# An antibody Fv against a bacterial ferredoxin domain

The target is a (2Fe-2S) ferredoxin domain-containing protein from Pseudobdellovibrionaceae. Its site spans helices and neighbouring loops and strands, with many acidic side chains and several lysines.

Target sequence: MANINKTPWAVASVFICTKCGAKYNQPNLAEDVKTAVRKKQRAEETNGKIRVITSACLGVCYPEKQTYAVIPVEGKTEVYTTELNQEVLHQEIVDLIEQKLKG

Starting Fv: VH: EVKLEESGGGLVQPGGSMKLSCAASGFKLSQGTTDWVRQSPEKGLEWVAEIQKANAGGATNYAESVKGRFTISRDDSRSVVYLQMNNLKPEDTGIYYCTGNSFYYWGQGTTLTVSS VL: DIVLTQSPASLAVSLGQRATISCRASESVQRILSAKMNWFQQKAGQPPKFLIYAADFLISGVPARFSGSGSGTDFSLIIHPVEEDDTAVYFCQQRYKRTRTFGGGTKLEIK

Modelled complex:
């Protein structure tokens, strides 16, 4: 029987699909964006509010697109697709995290 | 390879109208935000308008200096973004750049001159 | 609108030395995880080229000798070591508000 533990993040989790970039010769895209986001999270002590991790396929796939999900502790799961571009993906995820932290 | 090409610039009298076009190849303009940015010696770079990617609702926004006079629009079937400019003023003179994917791609610009 | 004031208006730097270009915003452009400050390079006769986003992240393909720093209202673009190819005008841009604005530009010349 599993033990229930307190969720270590208070606001949301973000899952970045690793398979999208791998299909299009950008195998490190998700990990590089995760690293860039988490660098600023450590500096601003938001790790306990938003969890950013990489994941396998999230079940939403479009040609030449990058998928990520935002799963709030309270509310509906949000699944996004965007460009296979590090700068775009990074800025979108940061903007979404900042929006979630505002509430 | 992504290329953006502006067209439609020229000489126009104050009060006149002009329509600029931005054609893209190697990138679908509907899949990223497209902006118009203009440049003059007097004002430098000045953001003019945006149209957001289609799957984010395609919302448009304008600089205060052009609101009500300029309209940005997109034809997804042709991968073209337009800037309709009405009631043109001398201060609208400049080089107009089309930028794609949130300023990642830039065209070479088309020159608009508003003068008597 | 947020006014961006760049300084100096121009500078001349010896090959191999450090160039520092400042941008001051009339109000904070800082969000909790990023400053909404971009930098662009424009060489004569060319459109602007995107260099740096979120104050200190380089666009892919930009040489490591470019860097950005700053937060809140005060930002810097640093080029070290300066090379001949860096002769250009540099612009900051904020995207904190939907109505984007640019700085007035800083002309860099190599002595």
């Amino acid at each position: 029987m599993a033990n229930i533990n307190k969720t270590p993040w208070a606001v949301a989790s973000v899952f970045i699909c690793t398979k999208c970039g791998a299909k299009y010769n950008q195998p490190n895209l998700a990990e590089d964006v995760k690293t860039a986001v988490r660098k600023k999270q450590r500096a601003e002590e938001t790790n306990g509010k938003i969890r950013v991790i990489t994941s396998a396929c999230l079940g939403v796939c479009y040609p030449e697109k990058q998928t990520y999900a935002v799963i709030p502790v309270e509310g509906k799961t949000e699944v996004y697709t965007t460009e296979l571009n590090q700068e775009v993906l990074h800025q979108e995820i940061v903007d979404l995290i900042e929006q979630k932290l505002k509430g | 390879e992504v290329k953006l090409e502006e067209s439609g610039g020229g000489l126009v009298q104050p009060g006149g109208s002009m329509k600029l076009s931005c054609a893209a190849s190697g990138f679908k303009l509907s899949q990223g935000t497209t902006d118009w940015v203009r440049q003059s010696p007097e004002k430098g770079l000045e953001w003019v308008a945006e149209i957001q990617k289609a799957n984010a609702g395609g919302a448009t926004n304008y600089a205060e200096s052009v609101k009500g006079r300029f309209t940005i629009s997109r034809d997804d079937s042709r991968s073209v973004v337009y800037l309709q400019m009405n009631n043109l003023k001398p201060e609208d003179t400049g080089i107009y750049y089309c930028t794609g994917n949130s300023f990642y791609y830039w065209g070479q610009g088309t020159t608009l001159t508003v003068s008597s | 609108d947020i006014v961006l004031t760049q300084s100096p208006a121009s500078l001349a730097v010896s090959l191999g030395q450090r160039a520092t270009i400042s941008c001051r915003a009339s109000e904070s452009v800082q969000r909790i995880l990023s400053a909404k400050m971009n930098w662009f390079q424009q060489k004569a006769g060319q459109p602007p080229k995107f260099l740096i986003y979120a104050a200190d992240f380089l666009i892919s393909g930009v040489p490591a000798r470019f860097s950005g720093s700053g937060s809140g209202t005060d930002f810097s673009l640093i080029i070290h070591p300066v090379e001949e190819d860096d002769t250009a005008v540099y612009f900051c841009q904020q995207r904190y508000k939907r109505t984007r604005t640019f700085g007035g530009g800083t002309k860099l010349e190599i002595k």

H: and L: mark the binder's heavy and light chains, and target residues have no prefix. Numbering is sequential along each chain. All structures and binding effects here come from computation rather than experiment. Each mutant is built on and compared with the template, the best design so far.

## The light chain and the target helices

Problem 1. L:L33 lies against K40, Q41, E44, I97 and E98, and L:F57 against A36, K40 and H90. H:Y104 grazes N85 and E87, and L:N38 grazes Q91. Indicate whether H:Y104H/L:L33Y/L:N38L/L:F57D raises, lowers or preserves binding.

Solution. It greatly lowers predicted binding. No reliable pose emerges, so disrupted packing at L:33 or L:57 is only a possibility.

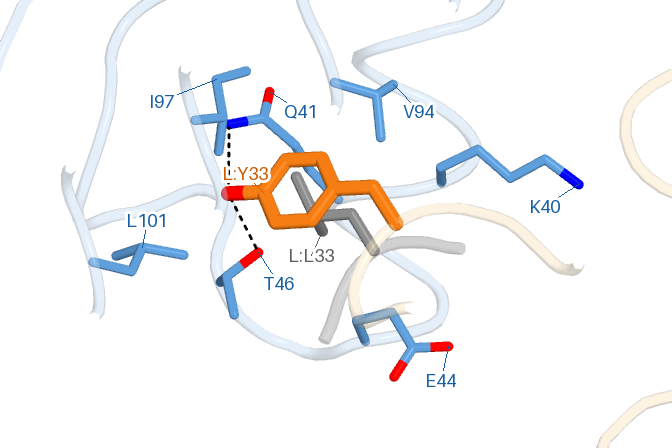
L:L33Y near K40, E44 and I97, with the old side chain gray, the new one orange and target residues blue. Only one of the repeated predictions is pictured each time, with dashes for its possible hydrogen bonds; some don't hold up in repeat predictions, and the text doesn't count them.

Problem 2. Framework residue L:Y53 contacts E87, H90 and Q91, hydrogen bonding to H90. Does L:Y53H improve on the template?

Solution. No, predicted binding declines. Histidine keeps those contacts, but L:F57 loses its packing against K40. The larger tyrosine ring may support the surrounding interface better.

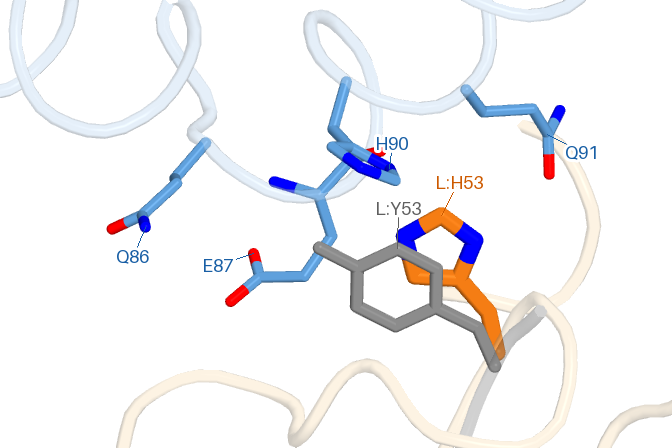
L:Y53H beside E87, H90 and Q91.

Problem 3. L:M37 has no lasting target contact. Is there any benefit from L:M37L?

Solution. Neither benefit nor harm is predicted, and the template stays. Leucine also makes no steady contact, and L:I32 loses packing against T46 and E98 at no evident cost.

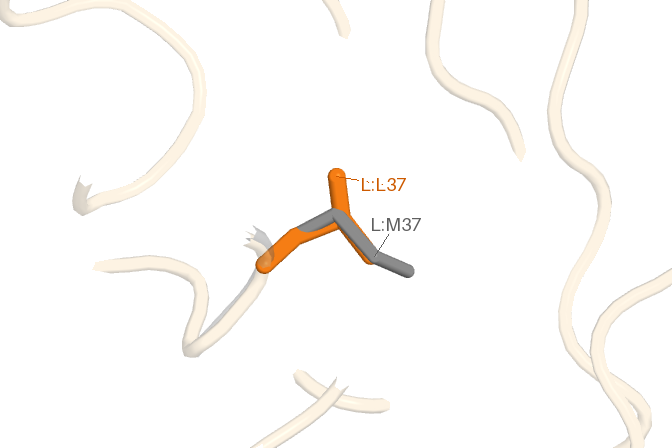
L:M37L, with no target residue near enough to draw.

Problem 4. L:K36 forms salt bridges with D95 and E98, L:I32 meets T46, E98 and L101, L:Y53 bonds to H90, and H:N101 grazes E83 and V88. With H:N101M/L:I32R/L:K36N/L:Y53N, would binding remain the same?

Solution. No, it is predicted to fall sharply, leaving no dependable pose. Losing the lysine's charge and the tyrosine's ring could both contribute.

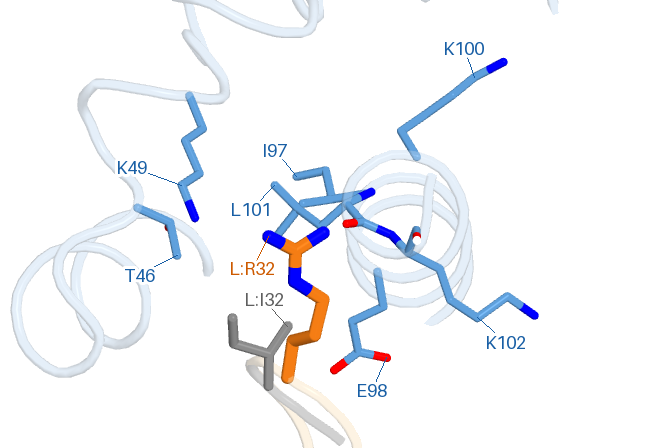
L:I32R near T46, E98 and L101, with the mutant laid onto the template's pose.

Problem 5. H:N101 sits near V88, L:K36 pairs with D95 and E98, and L:Y53 and L:F57 both touch H90. Does H:N101L/L:K36V/L:Y53H/L:F57V reduce binding?

Solution. Yes, predicted binding drops steeply, and the pose is uncertain. L:Y53H is unfavorable alone, and the other replacements probably deepen the loss.

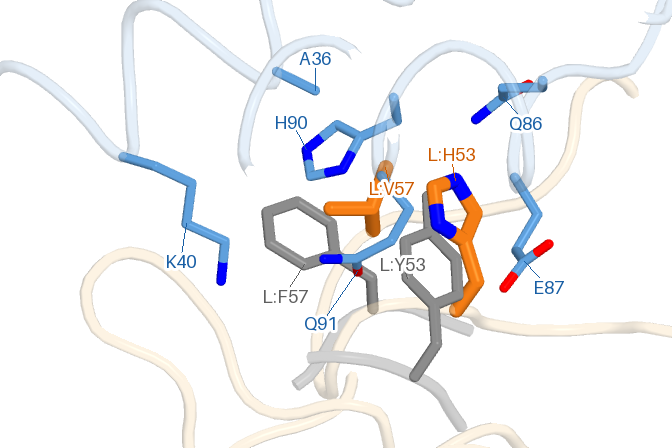
L:Y53H/L:F57V around A36, K40 and H90.

Problem 6. L:R95 bonds to Q91 and pairs with D95, L:Y53 and L:F57 rest against H90, and H:Y104 skims N85 and E87. Is H:Y104L/L:Y53R/L:F57M/L:R95E a stronger or weaker binder than the template?

Solution. Much weaker, by prediction, with no trustworthy pose. Glutamate near D95 might be repelled, but the mutant also removes aromatic rings.

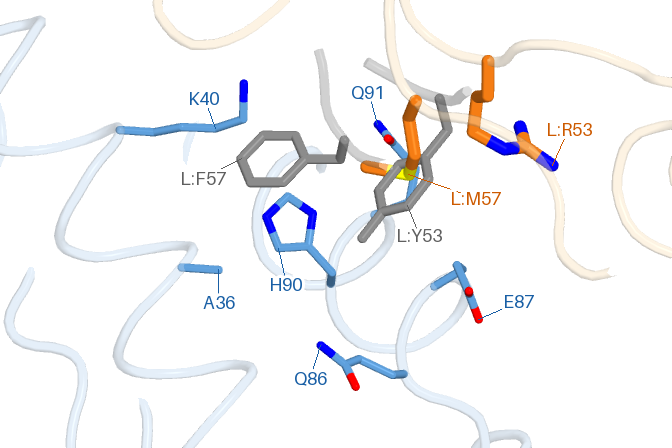
L:Y53R/L:F57M near K40, E87 and H90.

## CDR-H1 and CDR-L1

Problem 7. H:K28 has no steady contact, L:R31 touches E98, L:I32 meets T46, E98 and L101, and L:L58 grazes E87. Indicate whether H:K28T/L:R31T/L:I32K/L:L58F raises, lowers or preserves binding.

Solution. It raises predicted binding and becomes the template. The pose shifts: H:T28 hydrogen bonds to E64 through backbone and side chain, L:T31 bonds to E98, and L:K32 lies against E44. The backbones of L:K32 and L:F58 bond to E98 and Q86, respectively. H:Q31 gains contact with E64 and K65, while H:K53 loses E92 and L:L33 leaves K40 and Q41. The new hydrogen bonds may outweigh those losses, though no single replacement can be credited.

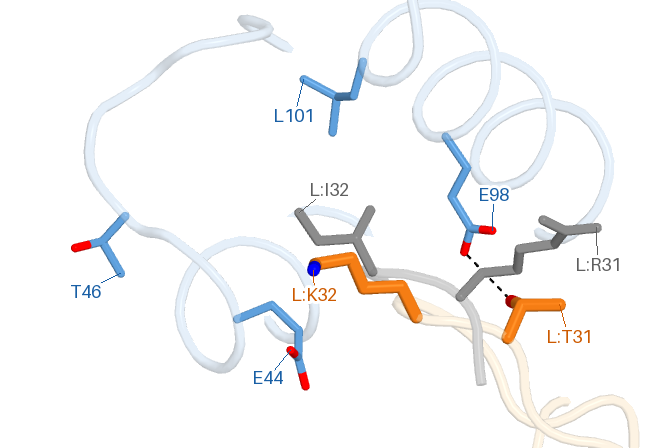
L:R31T/L:I32K among E44, T46, E98 and L101.

Problem 8. H:Q31 touches E64 and, like H:N55, bonds to K65. L:T31 bonds to E98, and L:I59 grazes Q86. Does H:Q31D/H:N55D/L:T31N/L:I59Q improve on this template?

Solution. No, modelled binding declines. Both aspartates form salt bridges with K65, but H:D31 sits close to the like-charged E64, and hydrogen bonds from H:T28 and L:31 disappear. Repulsion and lost bonds plausibly outweigh the new pairing.

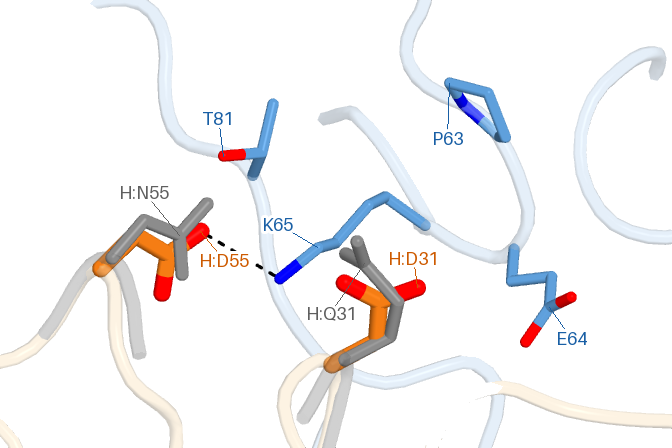
H:Q31D/H:N55D beside E64 and K65.

## Around the E83–N85 loop

Problem 9. H:S102 bonds to E83 and N85 through its backbone, and to E83 through its hydroxyl. Is there any benefit from H:S102F?

Solution. None: it is a large predicted liability. The binder cannot be placed with confidence, suggesting that a bulky ring does not fit where the loops meet.

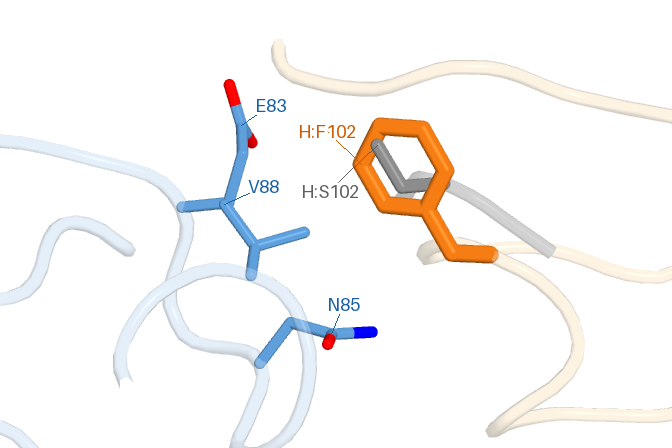
H:S102F near E83, N85 and V88.

Problem 10. H:G32 only brushes E83. If H:G32K were the sole difference, would binding remain the same?

Solution. No, a large decrease is predicted. Lysine gains a salt bridge and a hydrogen bond with E64 and touches E83. However, H:Q31 loses contacts with E64 and K65, and H:N101 loses its bond to L84. Making room for lysine seems to disturb the existing network.

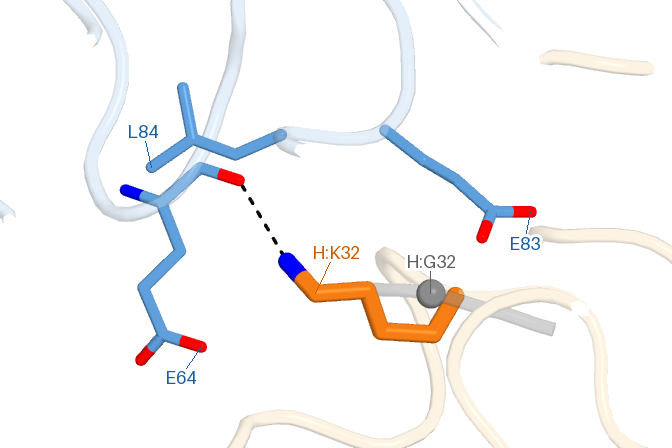
H:G32K with E64, E83 and L84.

Problem 11. L:I59 makes only glancing contact with Q86. Does L:I59R reduce binding?

Solution. Yes, computed binding falls greatly, and no reliable pose remains. The contacts do not explain why, especially with acidic E87 nearby.

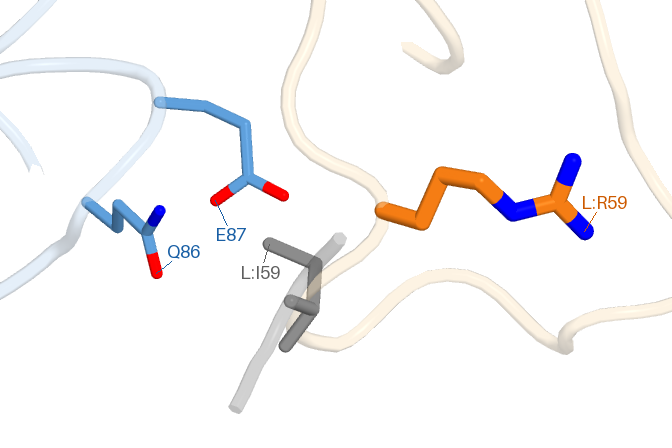
L:I59R beside Q86 and E87.

Problem 12. H:N101 hydrogen bonds to the backbone of L84, and its own backbone bonds to N85. Is H:N101L stronger or weaker than the template?

Solution. It is predicted to be far weaker. Leucine rests against E83, N85 and V88, but those bonds vanish, as do H:T28's bonds to E64. The amide probably aligns the loops in a way that a similarly sized hydrocarbon cannot.

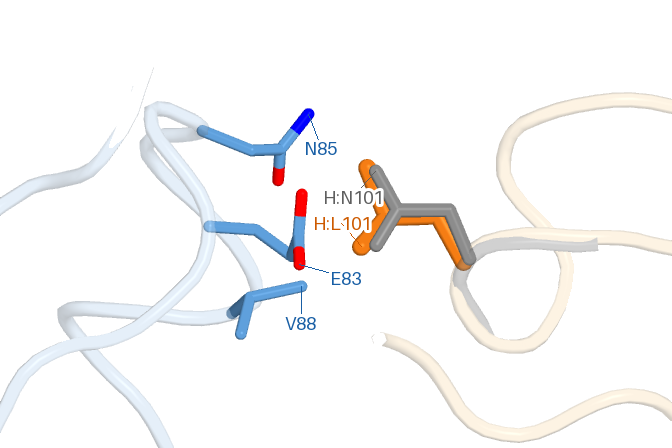
H:N101L near E83, N85 and V88, with the template laid onto the new pose.

## Around Q91 and K65

Problem 13. L:K36 bonds to Q91 and pairs with D95. H:F27 grazes E64, H:K53 skims K65 and T81 through E83, and L:I59 brushes Q86. Indicate whether H:F27E/H:K53Y/L:K36S/L:I59Q raises, lowers or preserves binding.

Solution. It lowers predicted binding. H:E27 meets P63 and H:Y53 lies against K65 and E83, but L:S36 hardly reaches Q91. Losing the D95 salt bridge, along with heavy-chain bonds to K65 and L84, may cost more than the packing returns.

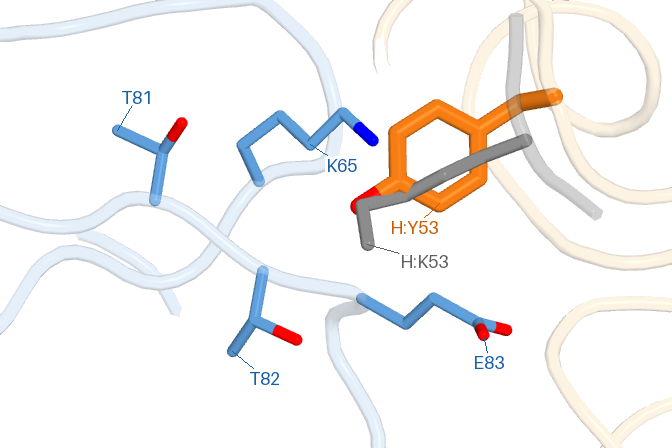
H:K53Y beside K65, T81, T82 and E83.

Problem 14. L:R95 now lies against E87 and Q91, forming a salt bridge with E87. Does L:R95Y improve on the template?

Solution. No, predicted binding declines sharply. Tyrosine touches and bonds to Q91, but the salt bridge goes, and H:T28 releases E64. A positive charge appears to suit this acidic surface.

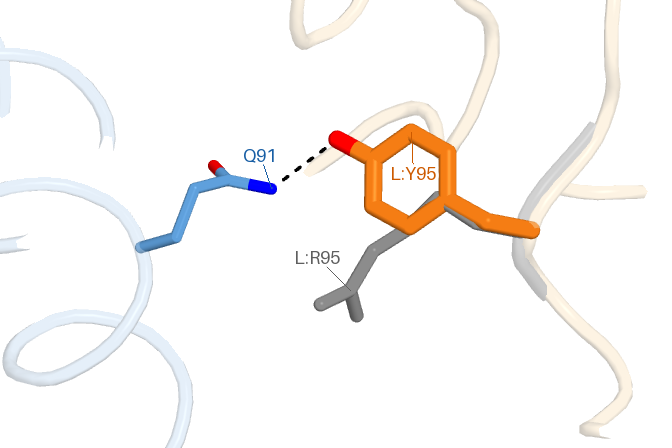
L:R95Y beside Q91, with the template laid onto the new pose.

Problem 15. H:Q31 bonds to K65, H:Y104 to Q86's backbone and L:Y53 to Q86, while L:K36 pairs with D95. Is there any benefit from H:Q31D/H:Y104N/L:K36H/L:Y53S?

Solution. None: the predicted loss is large. H:D31 pairs with K65, and L:H36 keeps Q91 but not D95. H:N104 merely grazes N85, and L:S53 retains only E87. Lost aromatic packing and positive charge are likely contributors.

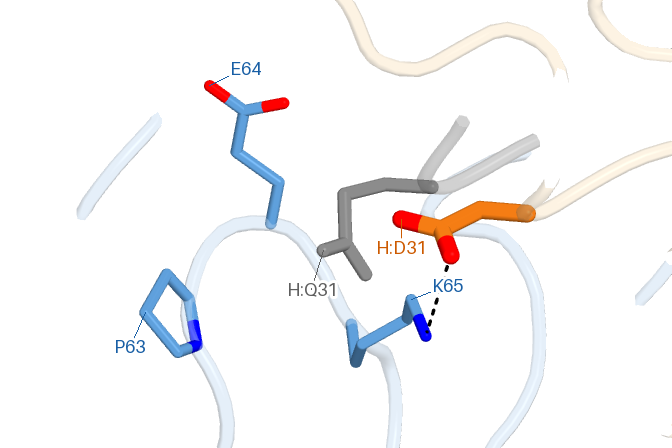
H:Q31D near P63, E64 and K65.

## CDR-L2 and the heavy-chain loops

Problem 16. L:F57 covers A36, K39, K40 and H90. H:N55 bonds to K65, H:S102 to E83 and N85, and L:K36 engages Q91 and D95. With H:N55D/H:S102N/L:K36H/L:F57I, would binding remain the same?

Solution. No, it is expected to decrease greatly. H:D55 pairs with K65, but H:N102 contacts E87 and V88 instead of the loop, L:H36 only brushes Q91, and L:I57 misses K39. Several losses probably add up.

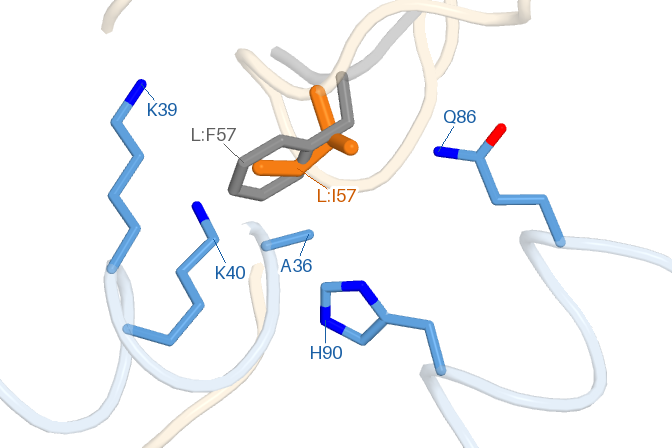
L:F57I among A36, K39, K40 and H90.

Problem 17. H:Q31 holds E64 and K65, H:N101 and H:S102 bond along E83–N85, and L:F57 covers A36, K39, K40 and H90. Does H:Q31Y/H:N101S/H:S102L/L:F57W reduce binding?

Solution. Yes, predicted binding drops steeply. In a shifted pose, H:Y31 meets Y62 and T81, H:S101 and H:L102 scarcely reach the target, and L:W57 leaves the lysines. The lost CDR-H3 bonds are a plausible cause, since single replacements at both positions also fare poorly.

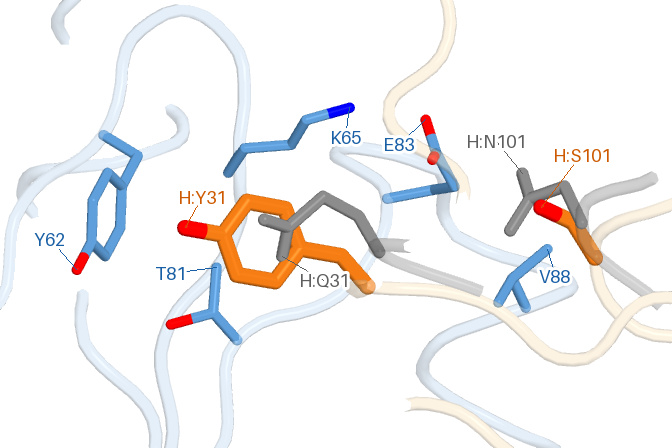
H:Q31Y/H:N101S near Y62, T81, E83 and V88, with the template laid onto the new pose.

Problem 18. L:D56 forms a salt bridge with K40. Is L:D56E stronger or weaker than the template?

Solution. Stronger, by prediction, and it becomes the template. Glutamate pairs with K39 as well as K40, although H:N55 loses its bond to K65. The extra methylene likely brings the same charge within reach of both lysines.

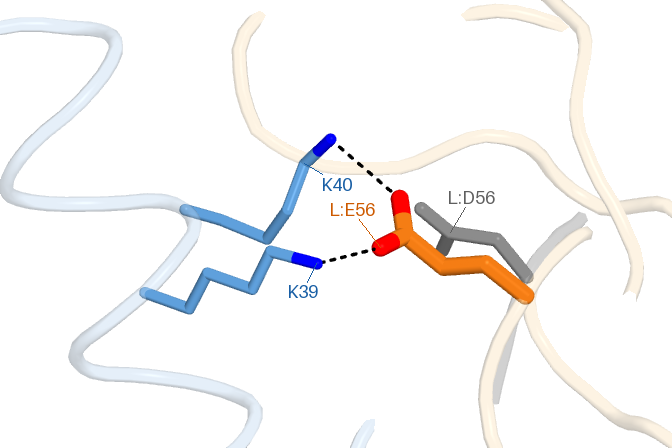
L:D56E beside K39 and K40.

## The whole interface

The best design carries H:K28T/L:R31T/L:I32K/L:D56E/L:L58F. It is predicted to bind far better than the start, with a confidently modelled interface.

Final Fv: VH: EVKLEESGGGLVQPGGSMKLSCAASGFTLSQGTTDWVRQSPEKGLEWVAEIQKANAGGATNYAESVKGRFTISRDDSRSVVYLQMNNLKPEDTGIYYCTGNSFYYWGQGTTLTVSS VL: DIVLTQSPASLAVSLGQRATISCRASESVQTKLSAKMNWFQQKAGQPPKFLIYAAEFFISGVPARFSGSGSGTDFSLIIHPVEEDDTAVYFCQQRYKRTRTFGGGTKLEIK

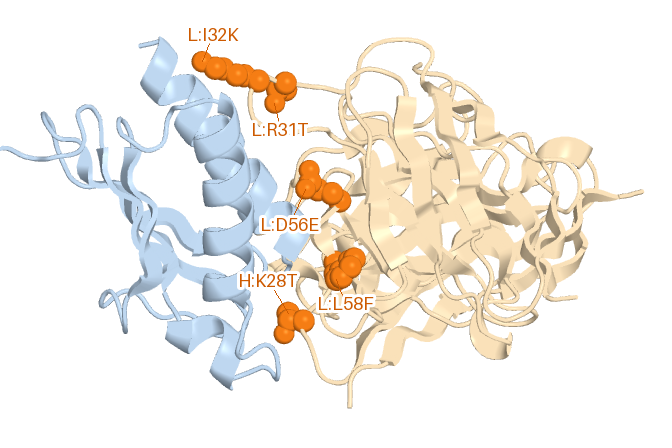
The final complex, with the target pale blue, the binder pale orange and side chains that differ from the start as orange spheres.

Along the helices, the predictions favor complementary charges: glutamate at L:56 for K39 and K40, arginine at L:95 for E87, and probably lysine at L:36 for D95. They prefer tyrosine to histidine at L:53, against Q86, E87 and H90. L:L33 and L:F57 supply further packing, though they, like L:K36, are only tested in combinations.

Along the loops, the predictions favor compact hydrogen-bonding residues, especially H:N101 and H:S102 against E83–N85, with glycine kept at H:32. H:Q31 engages E64 and K65. Threonines at H:28 and L:31 bond to E64 and E98, and are favored as a group with L:K32 and L:F58.

The predictions disfavor bulk at H:32 or H:102, a hydrophobic side chain at H:101, arginine at L:59 and possibly an acid at H:31, beside E64. A new salt bridge appears to help only when the surrounding hydrogen bonds largely survive.